Interviewer: The target is a bacterial 3-dehydroquinate dehydratase, with this sequence: MAKTPTVLILNGPNLNLLGEREPTIYGRTKLADIEKSCKKRAKELGLAVDFRQSNHEGELVDWIQAARRSHAAIIINPAAYTHTSVALLDALTATDLPIIEVHLSNIHRRERFRHHSYVSLAATGVICGLGAQGYLLALDAMATTLRTQEET

The starting design is an 83-residue minibinder: QNPSYEPLDPEEAAEHERMLAELKEVLEEAKAVGYPALAEVARVNIANAKKYQNRRYLRLLRPELEDMKLDLEEKKAEAARNQ

Folding the sequences together gives this model.
């Protein structure tokens, strides 16, 4: 039992602006606040968090590829790449890591094209529509997943 | 890796061409009716269709493309009602 498992939490395009433009819709929670909450919850769960954001698909792909060797699991909010990125799907599939997809909004209540997620084909599960809490719930689920893998 | 990475057979190649033509039509009509979110998804999928010429991508794209067309028709109907 050498090291605390690290969960990579990835955030796609424009999530760095969360809480700055539309606080009446998303509240005043910024991405940095979500990061802080994730690190606090992860510590309670016996996990470490590596929390990143990029507007660039290729950077996200590179980070996912590296996670095969350095991380125990991935939580990803793909943002705009949800409906278009075959590259993220392929990279996530290649990791063989547990993957949970999160969305702040409930994409299934929006336009039909938004119901499609390439990332979901690689994900173990999806949490949507619960705002920032979705990240914390994903960490809870991931802790259970990782404990189950150790017992088998 | 798996059969999804092999060249498309003639029927699959024809379907790929049909989907590409449909995507281009959705793009132009989405722009014309003022639907930028749909136009952007169409534009990226056109680039993807040129890049990913394999069975797996065709199977992923077809259901999304059908939903894009429904969203487009709904937007056009909304625009007609507001005239």
């Amino acid at each position: 039992m050498a090291k605390t498992p690290t969960v990579l939490i990835l955030n796609g395009p424009n999530l760095n602006l969360l809480g700055e433009r539309e606080p009446t819709i998303y509240g005043r929670t910024k991405l940095a606040d979500i990061e802080k909450s994730c690190k606090k919850r992860a510590k309670e769960l016996g996990l470490a968090v590596d929390f990143r954001q990029s507007n660039h698909e290729g950077e996200l792909v590179d980070w996912i590829q590296a996670a095969r060797r350095s991380h125990a699991a991935i939580i990803i909010n793909p943002a705009a790449y949800t409906h278009t990125s075959v590259a993220l799907l392929d990279a996530l599939t290649a990791t063989d890591l547990p993957i949970i997809e999160v969305h702040l909004s409930n994409i299934h209540r929006r336009e039909r094209f938004r119901h499609h997620s390439y990332v979901s084909l690689a994900a173990t599960g999806v949490i949507c529509g619960l705002g920032a809490q979705g990240y914390l719930l994903a960490l809870d689920a991931m802790a259970t997943t990782l404990r189950t893998q150790e017992e088998t | 890796q798996n059969p999804s990475y092999e060249p498309l057979d003639p029927e699959e190649a024809a379907e790929h061409e049909r989907m590409l033509a449909e995507l281009k039509e959705v793009l132009e009509e989405a722009k014309a009716v003022g639907y930028p979110a749909l136009a952007e998804v169409a534009r990226v999928n056109i680039a993807n269709a040129k890049k990913y010429q394999n069975r797996r991508y065709l199977r992923l794209l077809r259901p999304e493309l059908e939903d894009m067309k429904l969203d487009l028709e709904e937007k056009k109907a909304e625009a007609a009602r507001n005239q």

Where do they meet?

Designer: The site is mostly helical, taking in target H83, T84, V86, D90, R112, F113 and L121, with E111, H116 and Y118 in loops. The binder's second helix lies against T84 and F113 and reaches Y118. Its third helix runs from V86 and D90, past Y118 and H116, to R112. Every structure and outcome here is a computed prediction, with no laboratory measurement behind it. Each mutant is compared with the best design so far, which we call the template.

Interviewer: How would you characterise the outcome of K31→E in the binder?

Designer: Predicted binding is essentially unchanged. Position 31 is in the first helix, and neither lysine nor glutamate keeps up any contact with the target, which probably explains why reversing the charge matters so little. The template keeps K31.

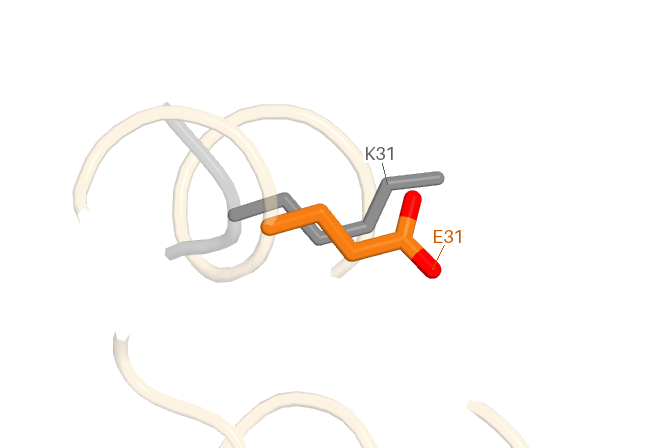
K31→E, with no target residue near enough to draw; close-ups show the old side chain in gray, the new one in orange and target residues in blue. Throughout, dashed lines are the polar contacts of just the one model drawn; the description keeps to bonds found in a majority of the models.

Interviewer: Does Y35→F do anything to binding?

Designer: Yes, it is predicted to strengthen it. The loop tyrosine rests against target F113, and phenylalanine keeps that contact while also meeting E111. Removing the hydroxyl may let the ring settle more snugly without burying a polar group. F35 joins the template.

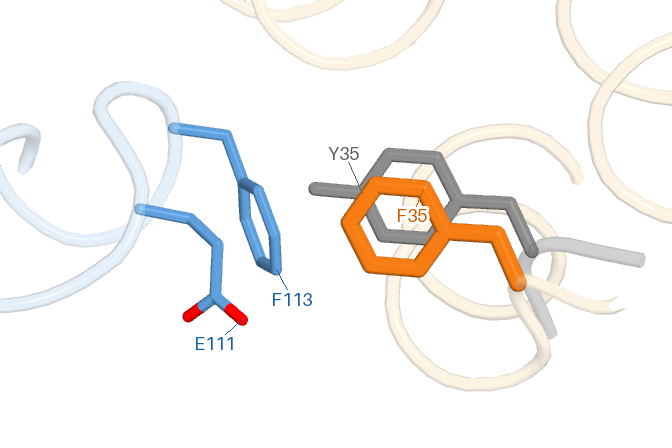
Y35→F with target E111 and F113.

Interviewer: Does V44→G help, hurt or make no difference?

Designer: It helps, in the prediction. The valine in the second helix leans on target T84, which glycine only grazes. However, binder V41 now reaches target H83, binder N45 hydrogen-bonds to the H83 backbone, and binder D71 gains close contact with F113. Glycine usually destabilises a helix, but here the lost bulk seems to let the binder sit closer. G44 is carried forward.

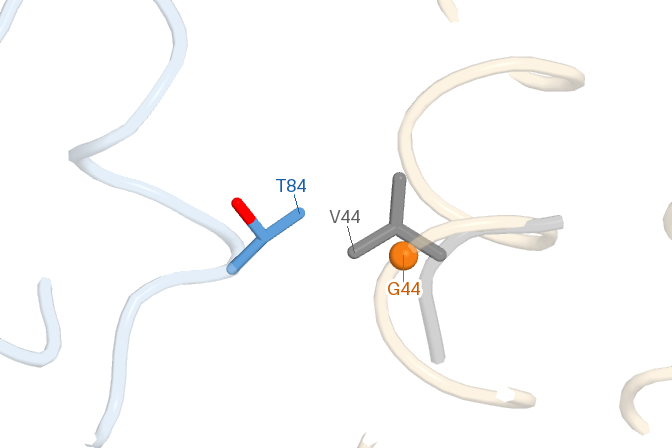
V44→G with target T84.

Interviewer: After E64→Q, does the binder attach better than before?

Designer: No, it is expected to attach about as before. Glutamate in the third helix touches target H116 and hydrogen-bonds to Y118. Glutamine does both and adds a hydrogen bond to the H83 backbone, with no clear benefit. The negative charge appears dispensable, and the template keeps E64.

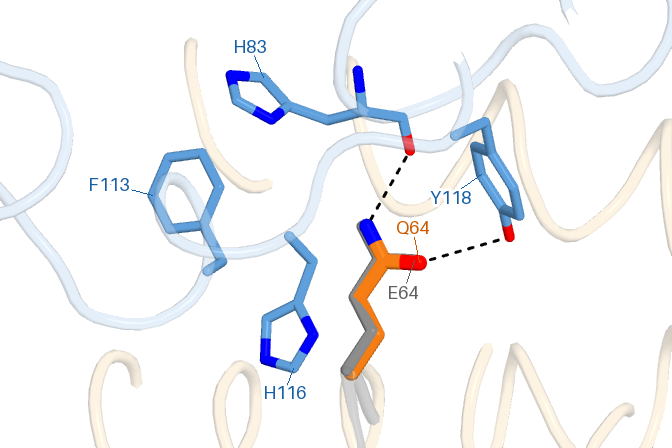
E64→Q with target H83, F113, H116 and Y118.

Interviewer: What is the expected effect of D71→A?

Designer: It is expected to diminish binding greatly. This third-helix aspartate lies against target E111, R112 and F113, forms a salt bridge with R112, and hydrogen-bonds to the backbone of R112 and F113. Alanine retains only a touch on F113. Binder E74 also loses its salt bridge to R112, and a new one from binder D67 apparently cannot compensate. D71 stays, as a likely anchor.

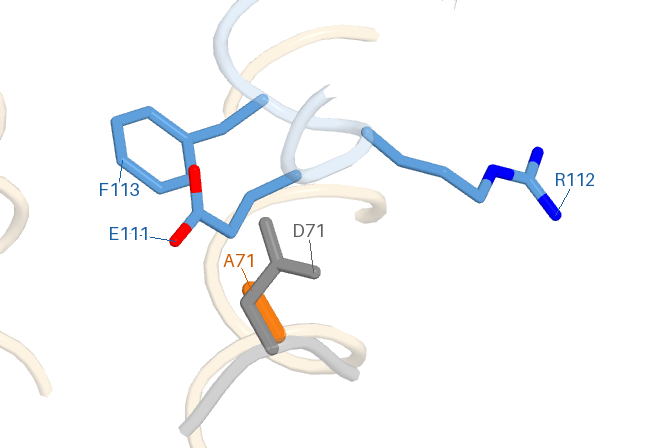
D71→A with target E111, R112 and F113.

Interviewer: How does V41→Y turn out?

Designer: Predicted binding is severely impaired. The valine, in the second helix, fits against target H83, T84 and F113. Tyrosine gains a hydrogen bond to R114 but gives up T84, and binder N45 loses its bond to the H83 backbone. I infer that the large ring props the helix away from the surface. V41 remains.

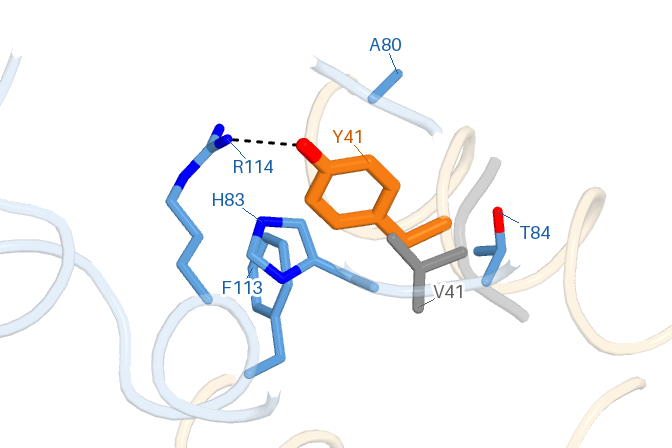
V41→Y with target A80, H83, T84, F113 and R114.

Interviewer: Does Y57→F affect binding at all?

Designer: Not really, it is predicted to be neutral. Either ring, in the third helix, rests on target V86. That contact is nonpolar, so the hydroxyl seems to contribute little. The template keeps Y57.

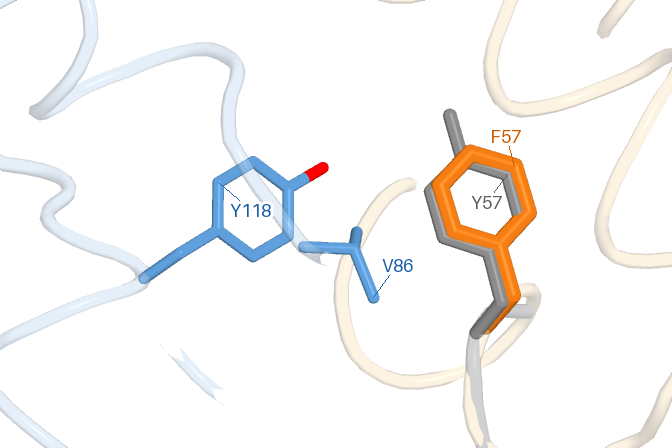
Y57→F with target V86 and Y118.

Interviewer: Is D67→N helpful, harmful or neutral?

Designer: Very harmful, by the prediction. The aspartate in the third helix lies against target R112 and H116 and hydrogen-bonds to H116. Asparagine keeps that bond and the R112 contact, but fits less closely against H116, while binder E64 loses its bond to Y118. The two side chains are so alike in shape that I suspect the missing negative charge beside R112. D67 stays.

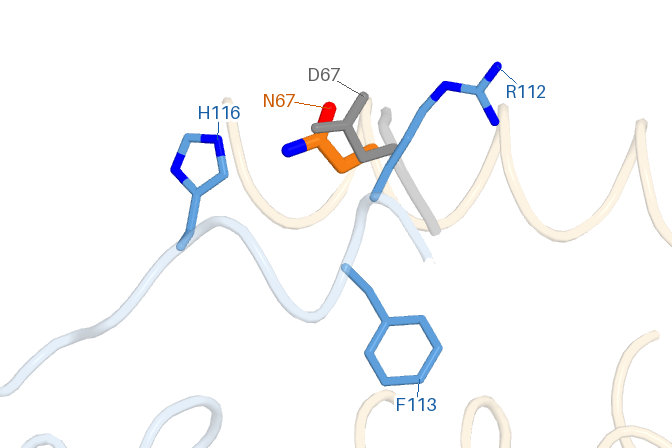
D67→N with target R112, F113 and H116.

Interviewer: Does the binder hold on better with L61→F?

Designer: No, its predicted grip is much the same. Both side chains only brush target Y118 from the third helix. Binder M68 picks up contact with F113 and binder E64 loses its hydrogen bond to Y118, changes that may cancel or simply matter little. L61 is retained.

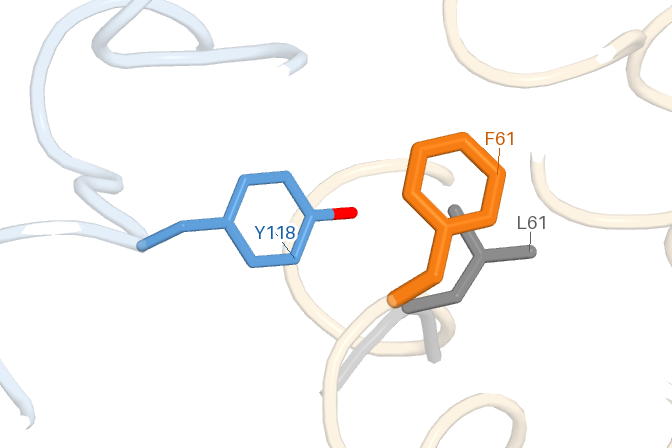
L61→F with target Y118.

Interviewer: What should we expect from R56→M?

Designer: Weaker predicted binding. The arginine in the third helix forms a salt bridge with target D90. Methionine is long but uncharged and finds no lasting contact, so the lost ion pair is the likely cause. The template keeps R56.

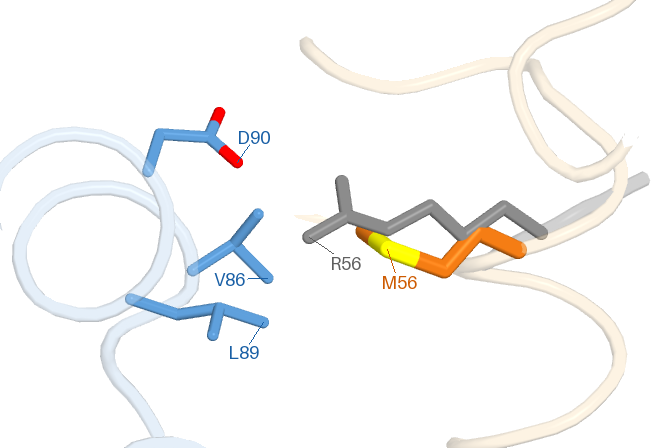
R56→M with target V86, L89 and D90.

Interviewer: How would you describe the result of R56→K?

Designer: Binding is predicted to be impaired. Lysine is positive, yet it neither holds the bridge to target D90 nor makes another stable contact. Charge alone appears insufficient: arginine's longer reach and broad guanidinium group probably suit this carboxylate better. R56 stays.

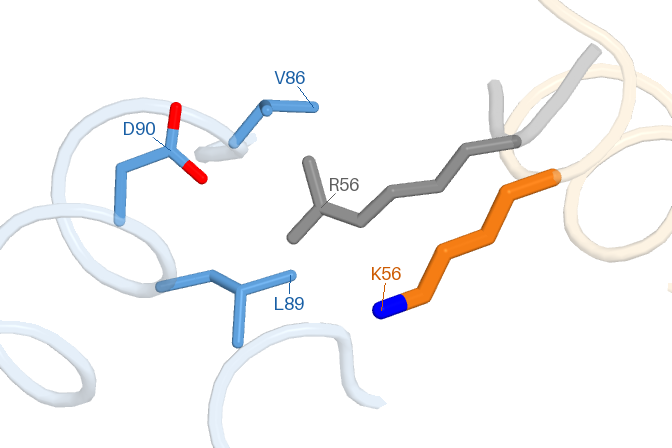
R56→K with target V86, L89 and D90.

Interviewer: Does E64→K change binding?

Designer: Yes, it is predicted to weaken it. Lysine lies along target H116 and Y118, but trades glutamate's hydrogen bond to Y118 for one to the H116 backbone. Since uncharged glutamine is tolerated, the trouble may be a positive charge among these histidines and aromatic rings. This mutant is set aside.

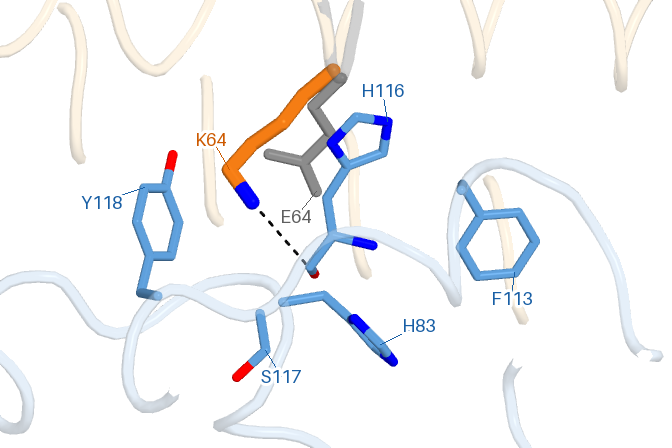
E64→K with target H83, F113, H116, S117 and Y118.

Interviewer: How do you rate R56→V?

Designer: It hurts predicted binding badly. The salt bridge to target D90 disappears and nothing replaces it. That also happens with methionine and lysine, so the contacts don't explain the larger drop, though valine's short, branched shape is a poorer fit for a helix. The template again keeps arginine.

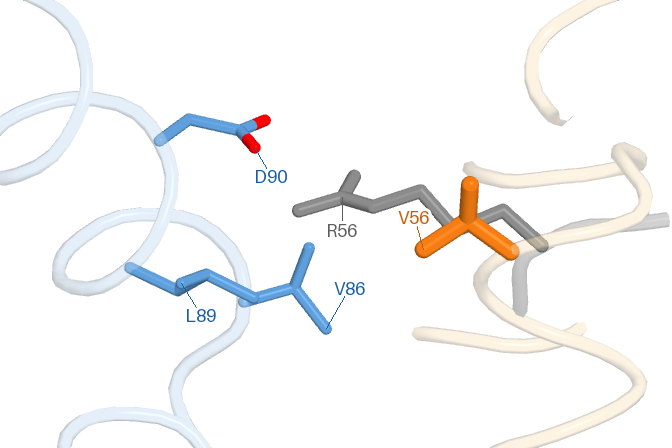
R56→V with target V86, L89 and D90.

Interviewer: With L38→S, does the binder attach better?

Designer: No, it is predicted to attach far less well. Leucine in the second helix presses against target F113. With serine, the binder cannot be placed reliably, so I can't describe new contacts. A small polar group plausibly removes hydrophobic cover from F113, and might also unsettle the binder's fold. L38 stays.

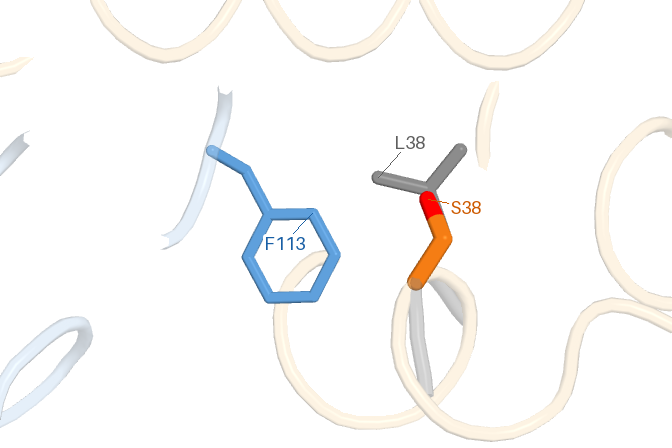
L38→S with target F113.

Interviewer: What effect is Y57→V expected to have?

Designer: Essentially none. Valine still meets target V86, as tyrosine does, so a modest nonpolar side chain seems enough here. Binder E64 loses its hydrogen bond to Y118 at no evident cost, suggesting that bond is not crucial. The template keeps Y57.

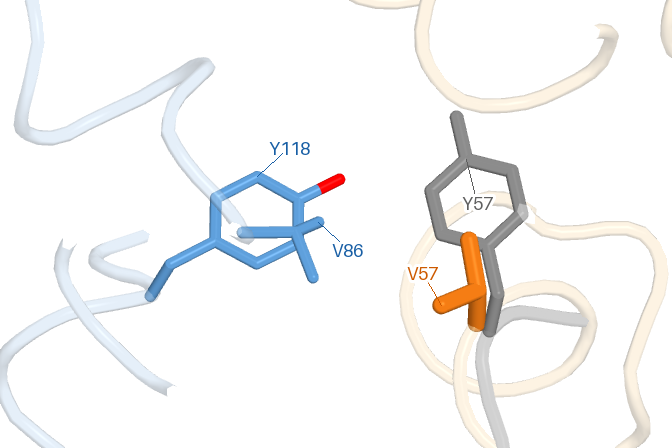
Y57→V with target V86 and Y118.

Interviewer: What is the outcome of E64→F?

Designer: Predicted binding improves. Glutamate offers contact with target H116 and a hydrogen bond to Y118. Phenylalanine gives up the bond and nestles among H83, F113, H116 and Y118. This ring-lined hollow seems to reward an aromatic filling more than a polar partner. F64 enters the template.

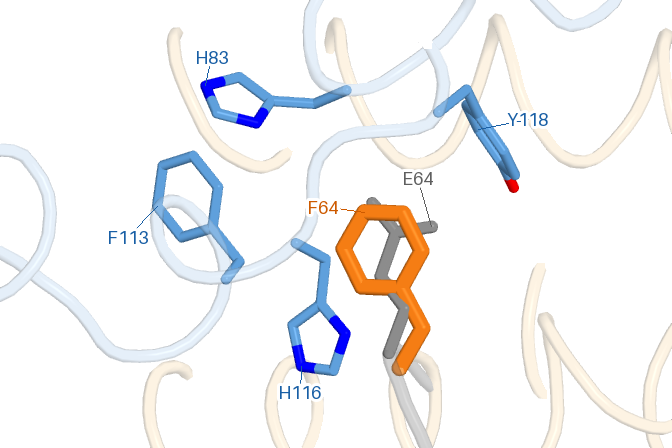
E64→F with target H83, F113, H116 and Y118.

Interviewer: Does L38→V have any effect on binding?

Designer: Yes, the prediction is that it weakens it. Valine still touches target F113, but the surrounding fit shifts. Binder F64 and D71 lose their packing against F113, and Y57 loses Y118. New contacts, from binder A37 to F113, P63 to H116 and F64 to S117, apparently fall short. Leucine's length may set the spacing here, and L38 is retained.

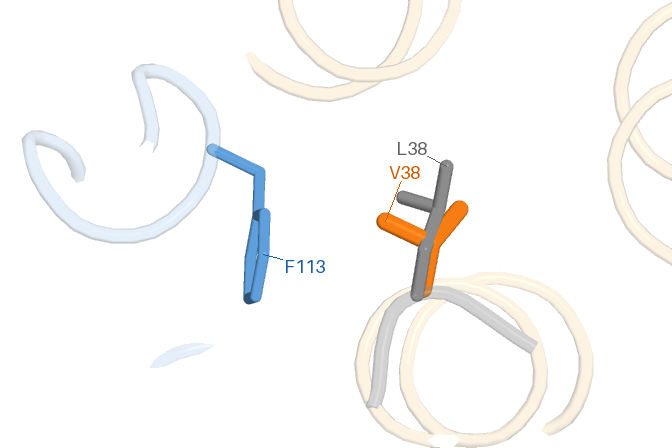
L38→V with target F113.

Interviewer: Does F64→W help, hurt or leave things unchanged?

Designer: It hurts predicted binding. Tryptophan keeps target H83, H116 and Y118, but exchanges F113 for S117, and binder L60 loses contact with Y118. The larger ring probably overfills the hollow that phenylalanine fits. F64 stays.

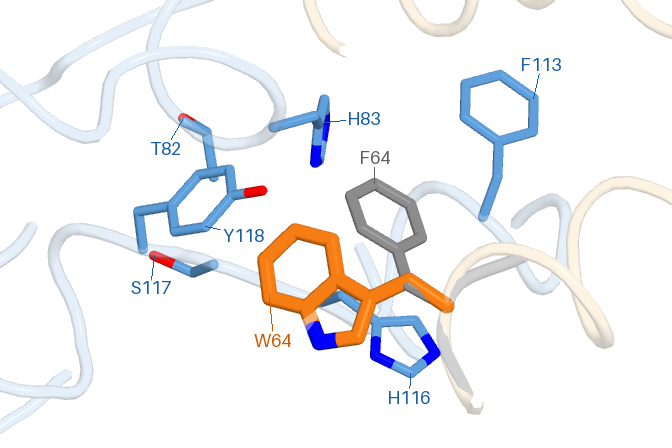
F64→W with target T82, H83, F113, H116, S117 and Y118.

Interviewer: Which design comes out best overall?

Designer: The template carrying Y35→F, V44→G and E64→F. It is predicted to bind far better than the starting design, and its interface is modelled with confidence. Its sequence is: QNPSYEPLDPEEAAEHERMLAELKEVLEEAKAVGFPALAEVARGNIANAKKYQNRRYLRLLRPFLEDMKLDLEEKKAEAARNQ

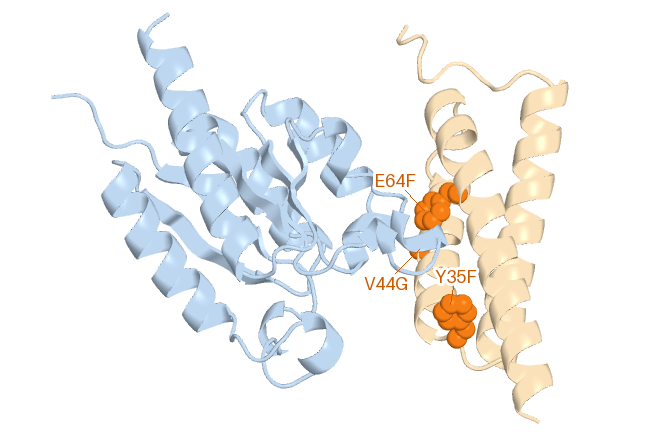
The whole final complex, with the target in pale blue, the binder in pale orange and side chains that differ from the start as orange spheres.

Interviewer: What does this target want from a binder?

Designer: The predictions favor well-fitted nonpolar cover around target F113, supplied by binder F35, L38, V41 and F64, with F64 also meeting H83, H116 and Y118. Size matters: leucine is preferred to valine or serine at 38, valine to tyrosine at 41, and phenylalanine to tryptophan at 64. Glycine at 44 appears to allow a close approach to the stretch around target H83.

They also favor specific charged partners on either side of that patch. Binder D71 grips the side chain and backbone of target R112, D67 sits between R112 and H116, and R56 pairs with target D90. Binder N45, N48, Y52, L60, L70 and E74 make further contacts, but no mutant tests them. Positions 31, 57 and 61 tolerate the substitutions tried.

The things to avoid are removing either aspartate's charge, replacing R56 even with lysine, putting a positive charge at 64, and shrinking L38. An extra hydrogen bond is no guarantee of better predicted binding, especially when the side chain that brings it crowds its neighbours.